# Nanobody designs against the Lentisphaerota glycine cleavage system H protein

Target, glycine cleavage system H protein: MKRYTKEHEWVEIKGTEAYIGVTAFAAKELGDITFVEMQPEGTDLIIGDVLGTIESVKAASDVYSPISGTVAAINTDLEEEPGIINNSPEEKGWVCKLDNIDLVELDELMTKEQYDKYLKETSTPSKK

Starting nanobody (VHH), numbered sequentially along the chain: EVQLVESGGGLVQPGGSLRLSCAASGRTSSIIVMAWFRQAPGQEREFVAGILLIFDVTLYADSVRGRFTNSRDNSKNTLYLQMNSLRAEDTAVYYCAALESGKIPRKLSASDFDYWGQGTLVTVSS

The predicted pose of the binder on its target:
């Protein structure tokens, strides 16, 4: 039920809300995450707007909204433990959730299989 | 241009079961949510159960969770509501509703839906 972007975000519907985070690949590439800042609750977003920023020991990266919607909540656990994203990127490491979502936009995103293929096509040869 | 026709209502004793059907016809390809609402005398229509058609995500009001099950028949464009362990409080006219392409509100209410059936009466009485 997850959908994926080329910018390494995932989105999953639970009820009528969409949970958003970064993929395991993105979390690995960023390294130890030290700081997370998301747009506040009530912010209206369209596809591609900056949803927030994730900072690691190596870099800072913008997180882009994969779909349009309104920020319903942010994951406040990340304020004290940003490393949850490293340890559980696609489950406990969600960064925010949106309501007022558009399912057509969600259906246009990559499936897990399409995202895995995209990773292989855009990355160096696999590790051995 | 979407038409919805409910069936399966009737009289049943407390603890009994009924299965409601909603047949959708017309331009159904644009429908992204189908749902059941109910209205008891003197009350507003209330959400009962829904399904997000693109991902088959089912939603239930707290009052029916564990007793009612939404499902659909892909080959017949039909939504079902299996109602088990019926109570007197479940007595109402049950309506099928459909939401055309657009944004999904956090809480589904009757005002969000574009198409409605005529309703089917469910009476739970001993």
């Amino acid at each position: 039920m997850k959908r994926y972007t080329k910018e390494h975000e995932w989105v999953e519907i639970k009820g009528t809300e969409a949970y958003i985070g970064v993929t395991a690949f993105a979390a690995k590439e960023l390294g130890d995450i030290t700081f997370v800042e998301m747009q506040p609750e009530g912010t209206d977003l369209i596809i591609g707007d900056v949803l927030g920023t994730i900072e690691s020991v190596k870099a800072a990266s913008d997180v882009y909204s994969p779909i349009s919607g309104t920020v319903a909540a942010i994951n406040t656990d990340l304020e004290e433990e940003p490393g949850i994203i490293n340890n559980s990127p696609e489950e406990k490491g969600w960064v925010c959730k949106l309501d007022n979502i558009d399912l057509v936009e969600l259906d246009e995103l990559m499936t897990k299989e399409q995202y895995d293929k995209y990773l292989k096509e855009t990355s160096t040869p696999s590790k051995k | 241009e979407v038409q919805l026709v409910e069936s399966g209502g009737g009289l049943v004793q407390p603890g009994g079961s009924l299965r409601l059907s909603c047949a959708a016809s017309g331009r159904t390809s644009s429908i992204i949510v189908m749902a059941w609402f109910r209205q008891a005398p003197g009350q507003e229509r209330e959400f009962v159960a829904g399904i997000l058609l693109i991902f088959d995500v089912t939603l239930y009001a707290d009052s029916v969770r564990g007793r009612f099950t939404n499902s659909r028949d892909n080959s017949k464009n039909t939504l079902y509501l299996q109602m088990n362990s019926l109570r007197a409080e479940d007595t109402a006219v049950y309506y099928c509703a459909a939401l055309e392409s657009g944004k999904i509100p956090r809480k589904l209410s009757a005002s969000d839906f574009d198409y409605w059936g005529q309703g089917t009466l469910v009476t739970v009485s001993s």

All structures and binding outcomes here are computational predictions, and none has been measured.

## F55H

With F55H, in the binder's CDR2, predicted affinity is lower than for the starting design, which serves as the template. F55 rests against target R3 on a strand and target L103 and L106 on a helix. The histidine mutant cannot be placed reliably on the target. Its smaller, more polar ring is probably a poor partner for the leucines. The template is unchanged.

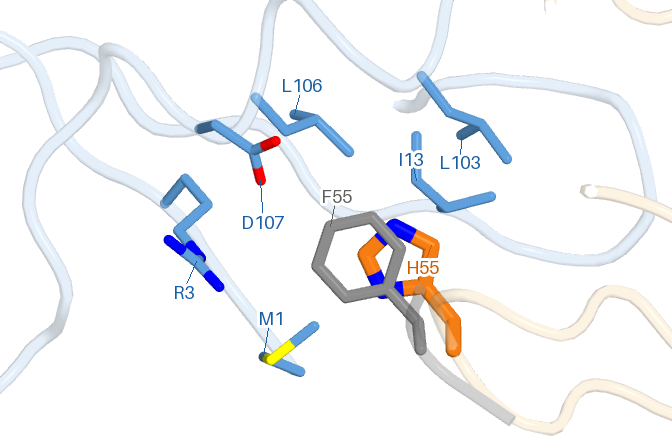
F55H near target R3, L103 and L106, with the old side chain in gray, the new one in orange and target residues in blue. The close-ups each come from a single predicted structure, whose polar contacts are dashed; the text goes by what most predictions agree on, which may be fewer bonds.

## G102L and P105Q

The CDR3 edits G102L and P105Q are together computed to be unfavorable. In the template, binder G102 only grazes target I101 and D102, and binder P105 grazes target T16 and N100. The mutant has no dependable binding position. Glycine and proline both influence backbone shape, so replacing them may disturb the loop, but their effects cannot be separated. Neither edit is kept.

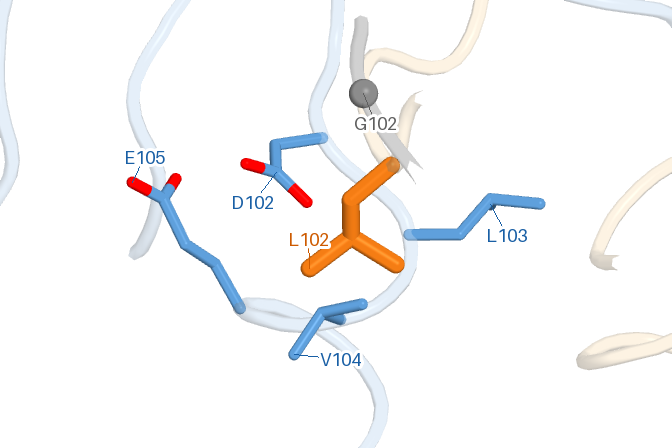
G102L, with the mutant laid onto the template's pose, near target D102, L103, V104 and E105.

## F55Y

Predicted affinity falls with F55Y. Tyrosine preserves the ring that lies against target R3, L103 and L106, yet the mutant's placement is uncertain. The added hydroxyl may crowd this patch or become buried without a hydrogen-bond partner. As with histidine, a more polar ring seems ill suited here, and the template retains F55.

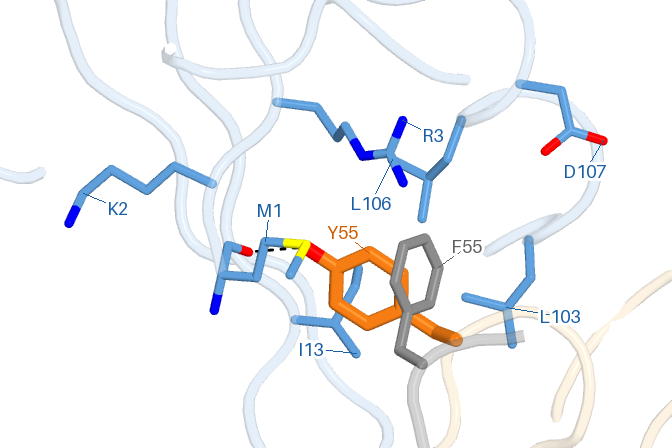
F55Y among target M1, R3, I13, L103, L106 and D107.

## V57Y and I104L

When V57Y in CDR2 is combined with I104L in CDR3, the modelled interface improves. Binder V57 hardly reaches target G15, whereas Y57 lies against target K14 and G15 and hydrogen-bonds to the G15 backbone. Glycine has no side chain, which plausibly lets a flat ring approach closely.

Binder L104 keeps the isoleucine's contacts with target T16 and L103 and its backbone hydrogen bond with target I101, and adds packing against I101. The backbone bond with target N100 is lost, as is binder K103's packing against target I101. This mutant alone cannot apportion the gain between its edits. It becomes the template.

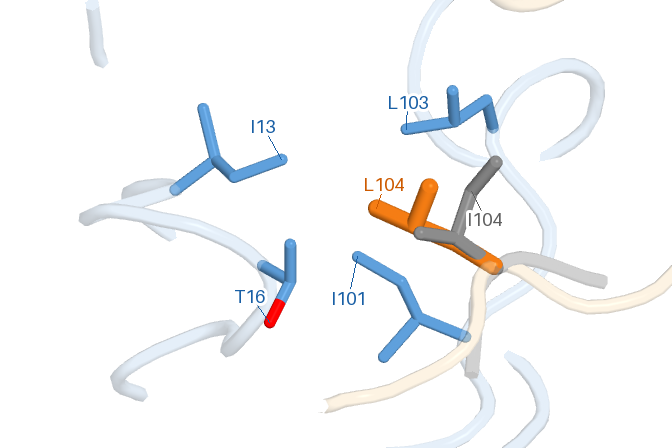
I104L beside target I13, T16, I101 and L103.

## L59Y and G102R

Predicted affinity is much lower for the mutant carrying L59Y and G102R. In the template, L59 of CDR2 sits against target G15, and binder G102 just brushes target I101. After the edits, no reliable arrangement of the complex emerges. Both new side chains are larger, and either could obstruct the approach to these target loops. Both edits are discarded.

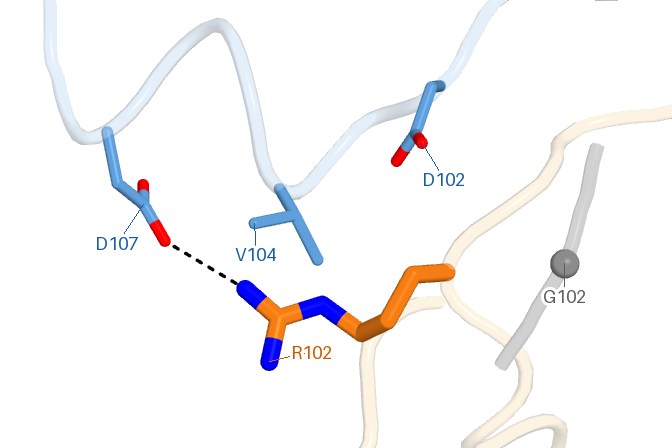
G102R near target D102, V104 and D107.

## F55Y

F55Y, now made on the template containing Y57 and L104, is expected to hurt considerably. Here binder F55 touches target M1 and D107 as well as R3, L103 and L106. The tyrosine mutant again lacks a trustworthy placement, consistent with a closely fitted ring that has little room for a hydroxyl. The template stands.

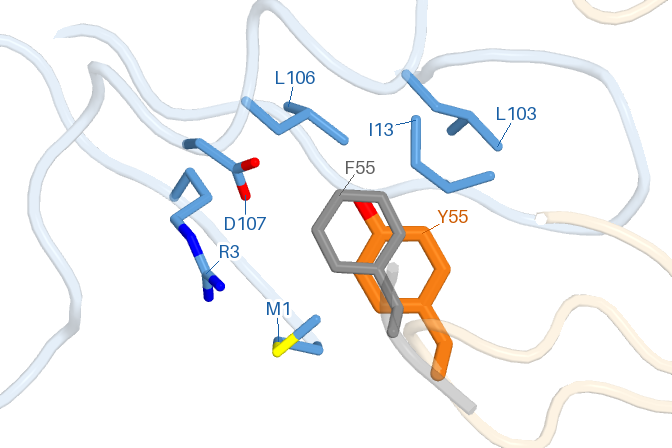
F55Y with target M1, R3, I13, L103, L106 and D107.

## F55Y and G102K

With F55Y and G102K together, the modelled interface deteriorates sharply. The edits replace the phenylalanine seated at target R3, L103 and L106 and the glycine that skims target I101, and the resulting position of the binder is unclear. F55Y alone already causes a large predicted loss, so the result says little about lysine except that it offers no rescue. Neither edit is carried forward.

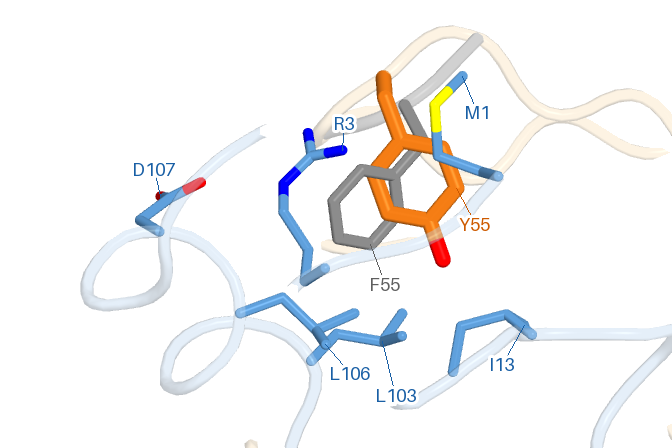
F55Y in the double mutant, surrounded by target M1, R3, I13, L103, L106 and D107.

## L59R and P105T

The pair L59R and P105T is computed to be strongly unfavorable. Binder L59 covers target G15 in the template, while binder P105 lies at the edge of contact with target T16 and N100. No credible binding geometry is found for the mutant. Arginine puts a charge where a nonpolar side chain met the target loop, and threonine removes proline's restraint on CDR3. Either could be responsible, and the template is unchanged.

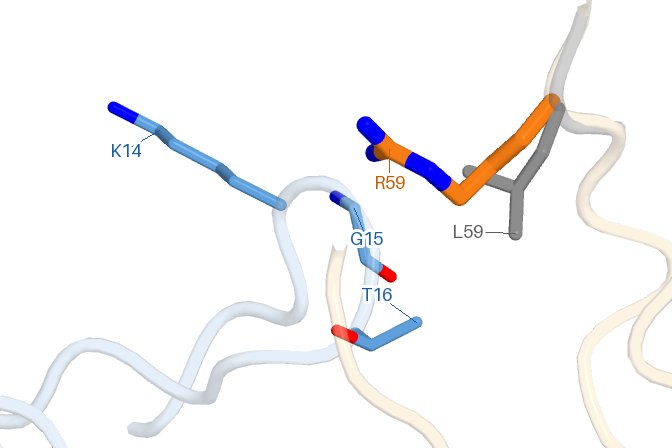
L59R, with the mutant laid onto the template's pose, near target K14, G15 and T16.

## L52V and Y57D

Predicted affinity falls steeply with the CDR2 edits L52V and Y57D. Binder L52 makes only marginal contact with target I13, G15 and L103, whereas Y57 covers target K14 and G15 and hydrogen-bonds to the G15 backbone. The mutant cannot be docked with confidence. Exchanging that ring for a short, charged aspartate is the likelier cause, although the edits are not separated. Both are dropped.

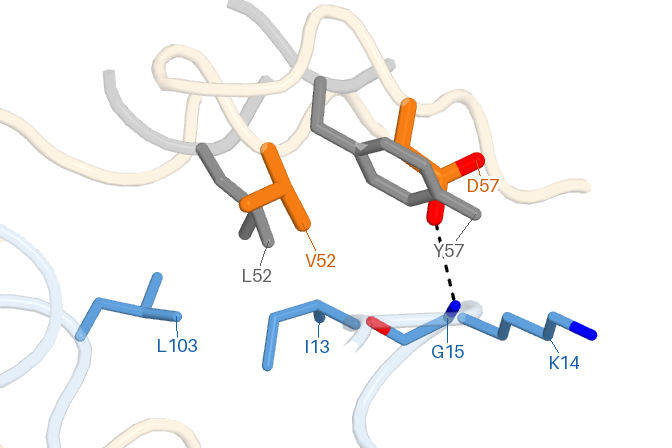
Y57D and L52V near target I13, K14, G15 and L103.

## L108I

L108I, in CDR3, is expected to hurt. Binder L108 leans on target T16, and with isoleucine the binding position becomes uncertain. The two side chains have the same size and similar hydrophobicity, so shape is the probable issue: branching next to the backbone may alter the loop or its reach toward T16. The template keeps L108.

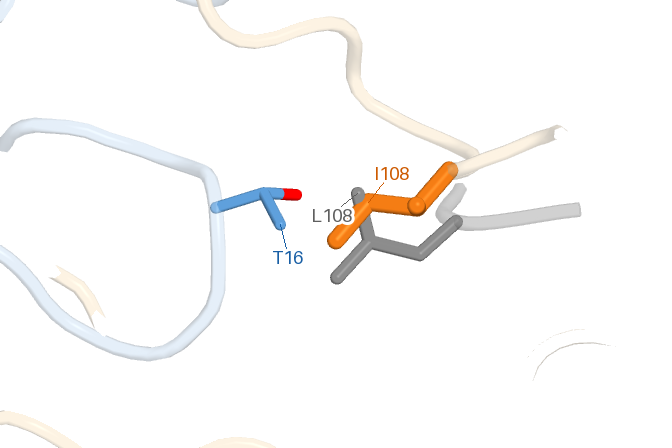
L108I beside target T16.

## L52N

Under L52N, the modelled interface deteriorates markedly. Binder L52 only brushes target I13, G15 and L103, but these surroundings are largely nonpolar, and the asparagine mutant has no well-defined placement. An amide would probably give up water here without finding replacement hydrogen bonds. The edit is not retained.

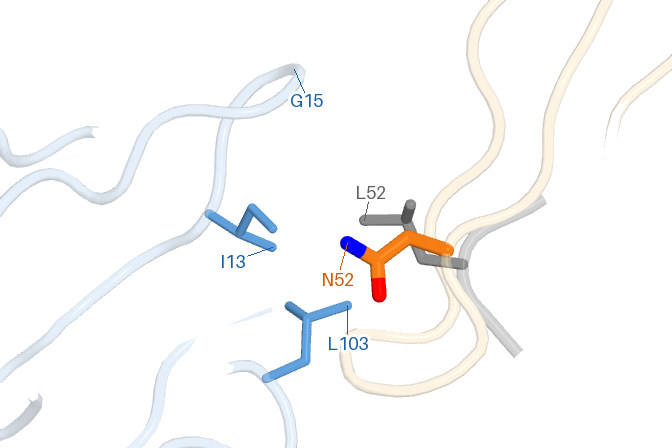
L52N, with the mutant laid onto the template's pose, near target I13, G15 and L103.

## L59A

Predicted affinity is far lower with L59A. The binder's leucine lies against target G15, and shortening it to a methyl group leaves the complex without a reliable model. Alanine adds neither bulk nor charge, so the loss suggests that the leucine's nonpolar surface is itself useful. L59 stays in the template.

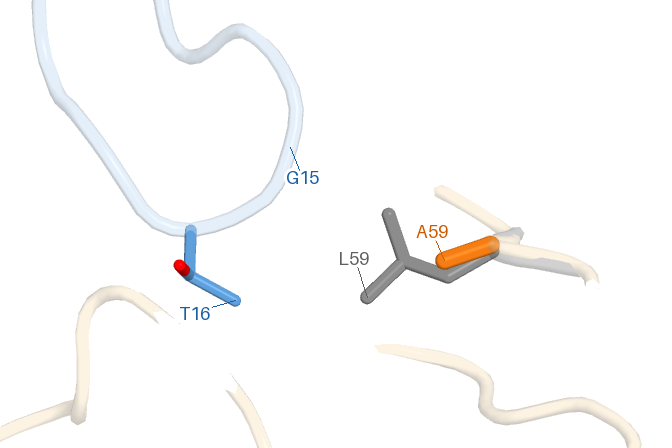
L59A next to target G15 and T16.

## L52V and G102S

Predicted affinity rises when L52V is paired with G102S. Binder V52 settles against target L103, which the leucine only skimmed. Binder G102 had just a glancing contact with target I101. S102 instead hydrogen-bonds to target D102, forms a backbone-to-backbone hydrogen bond with target L103 and touches target V104.

A small hydroxyl side chain plausibly suits this spot, where an acidic residue leads into the target helix. Both positions gain contacts, so neither edit can take sole credit. The result does suggest that Y57D drove the earlier loss seen with L52V. This mutant becomes the template.

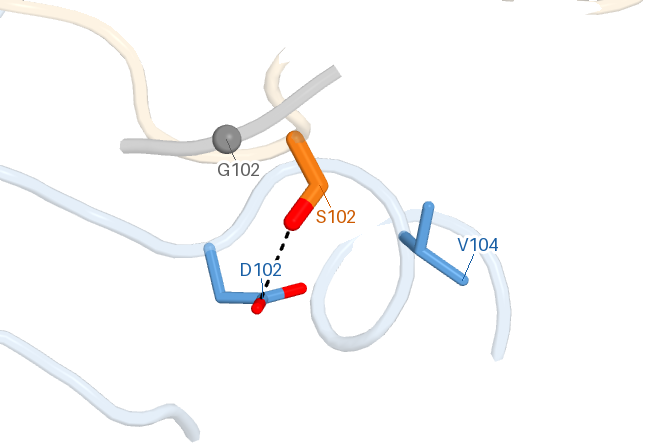
G102S with target D102 and V104.

## K103I

K103I, in CDR3, is computed to be favorable. Binder K103 passes loosely by target S68, N100, I101 and D102, without forming a salt bridge to the aspartate. Binder I103 fits against target N100 and D102. A compact, less flexible side chain probably covers this loop better than a lysine whose charge goes unused. The edit joins the template.

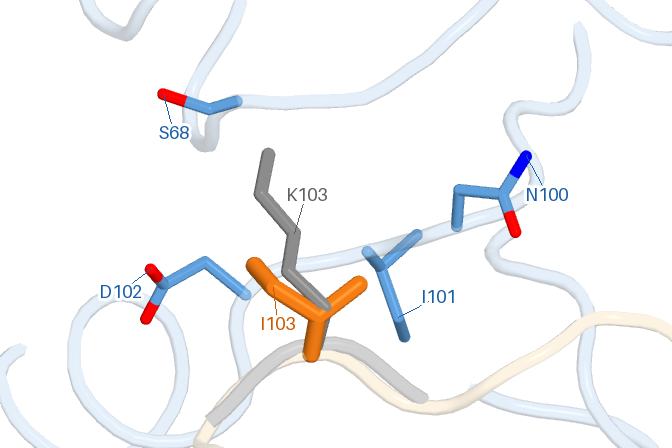
K103I near target S68, N100, I101 and D102.

## L99R

With L99R, also in CDR3, predicted affinity is higher. Neither leucine nor arginine at binder position 99 makes a persistent contact with the target. Elsewhere, binder F55 gains packing against target L103. An indirect effect on the binder's loops is possible, but the contacts do not establish a cause. R99 is carried forward.

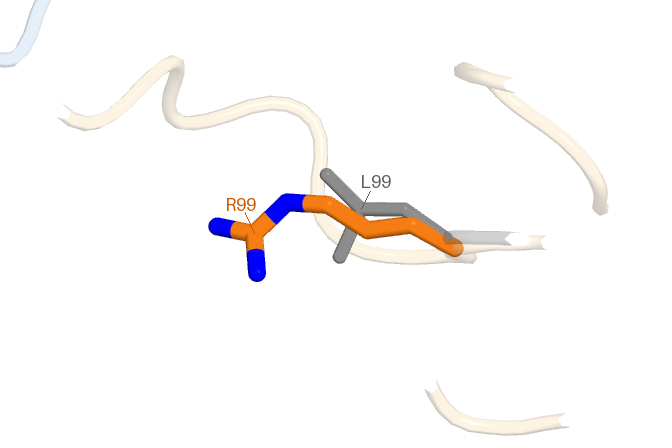
L99R, with no target residue close enough to be drawn.

## L104I

L104I, which restores the binder's starting residue, is expected to hurt substantially. Locally little changes: both side chains meet target T16 and L103, and the backbone hydrogen bond with target I101 persists. However, binder F55 loses its packing against target R3 and L103, and binder R106 comes close to the like-charged target K97.

Isoleucine's different branching may shift how the whole binder sits. This single edit supports a contribution from leucine to the earlier gain with V57Y and I104L. The template retains L104.

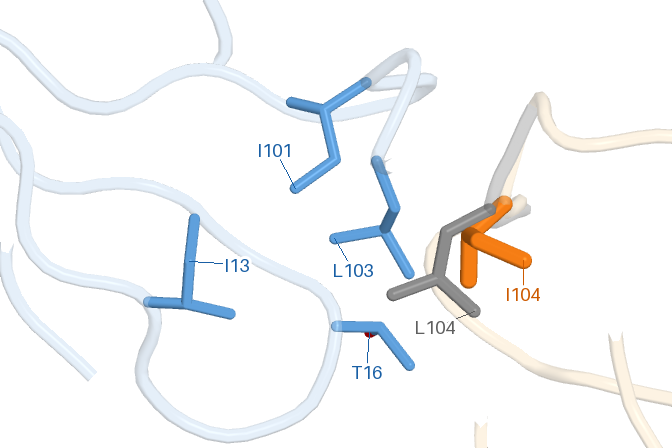
L104I among target I13, T16, I101 and L103.

## Y57N

Y57N is computed to be highly unfavorable. In the current template, binder Y57 lies against target I13 and G15 and hydrogen-bonds to the G15 backbone. Asparagine keeps that bond and the I13 contact but no longer packs against G15. Binder F55 gains target I13 and loses target D107, binder L104 gains packing against target I101, and binder I103 loses target N100.

The hydrogen bond alone therefore appears insufficient. The ring's broad surface probably matters too, in keeping with the results for valine and aspartate. Y57 remains.

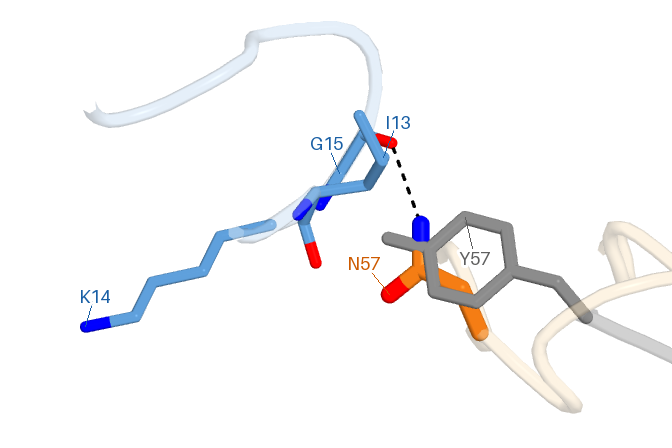
Y57N beside target I13, K14 and G15.

## L59I

Predicted affinity is essentially unchanged by L59I. Binder L59 contacts target G15 and T16, while isoleucine holds only the T16 contact. Given the loss with alanine, a medium-sized aliphatic side chain seems to matter more here than its exact branching. With no clear gain, the template keeps L59.

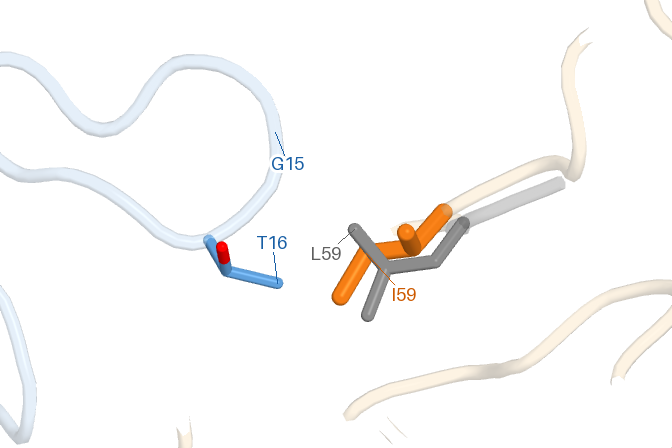
L59I near target G15 and T16.

## The resulting design

The best design carries L52V, V57Y, L99R, G102S, K103I and I104L. Its predicted affinity is much higher than that of the starting nanobody, and its interface is modelled with confidence.

Final sequence: EVQLVESGGGLVQPGGSLRLSCAASGRTSSIIVMAWFRQAPGQEREFVAGIVLIFDYTLYADSVRGRFTNSRDNSKNTLYLQMNSLRAEDTAVYYCAARESSILPRKLSASDFDYWGQGTLVTVSS

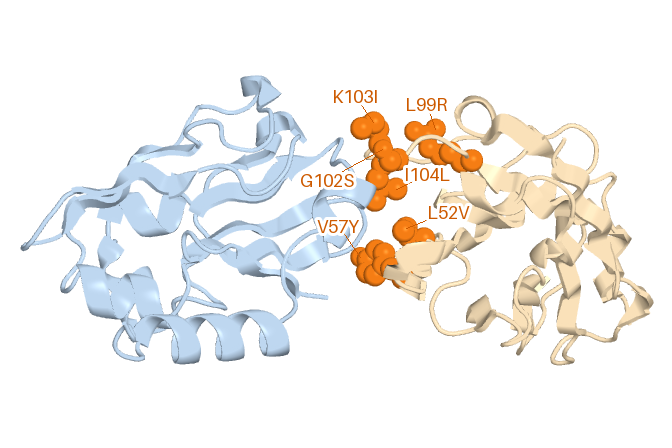
The whole final complex, with the target in pale blue, the binder in pale orange and side chains that differ from the start as orange spheres.

## What the predictions favor

The predictions favor nonpolar cover for target L103, supplied by binder I32, V52, F55 and L104, with binder I54 alongside at target D107. Binder position 55 does best as phenylalanine, which also reaches target M1, R3, L106 and D107. Position 52 accommodates leucine or valine, and position 104 prefers leucine to isoleucine.

Along target I13 to T16, the models favor tyrosine at binder position 57, combining ring packing with a hydrogen bond to the G15 backbone. They accept leucine or isoleucine at binder position 59 and prefer leucine at 108.

Along target D99 to V104, the favored CDR3 mixes hydrogen bonding with compact side chains. Binder S102 bonds to target D102 and the L103 backbone, although it is never tested alone. Binder I103 covers target N100 and D102, and the backbone of binder L104 pairs with that of target I101. Binder R106, never edited, forms a salt bridge with target D99 and a backbone hydrogen bond to target T16. Binder R99 is favored without a steady contact of its own.

The predictions argue against histidine or tyrosine at binder position 55, asparagine at 52, short polar residues at 57, alanine at 59, and isoleucine at 104 or 108. Large residues at 102, tyrosine or arginine at 59 and replacements for P105 appear only in unfavorable double mutants, so the case against each is weaker.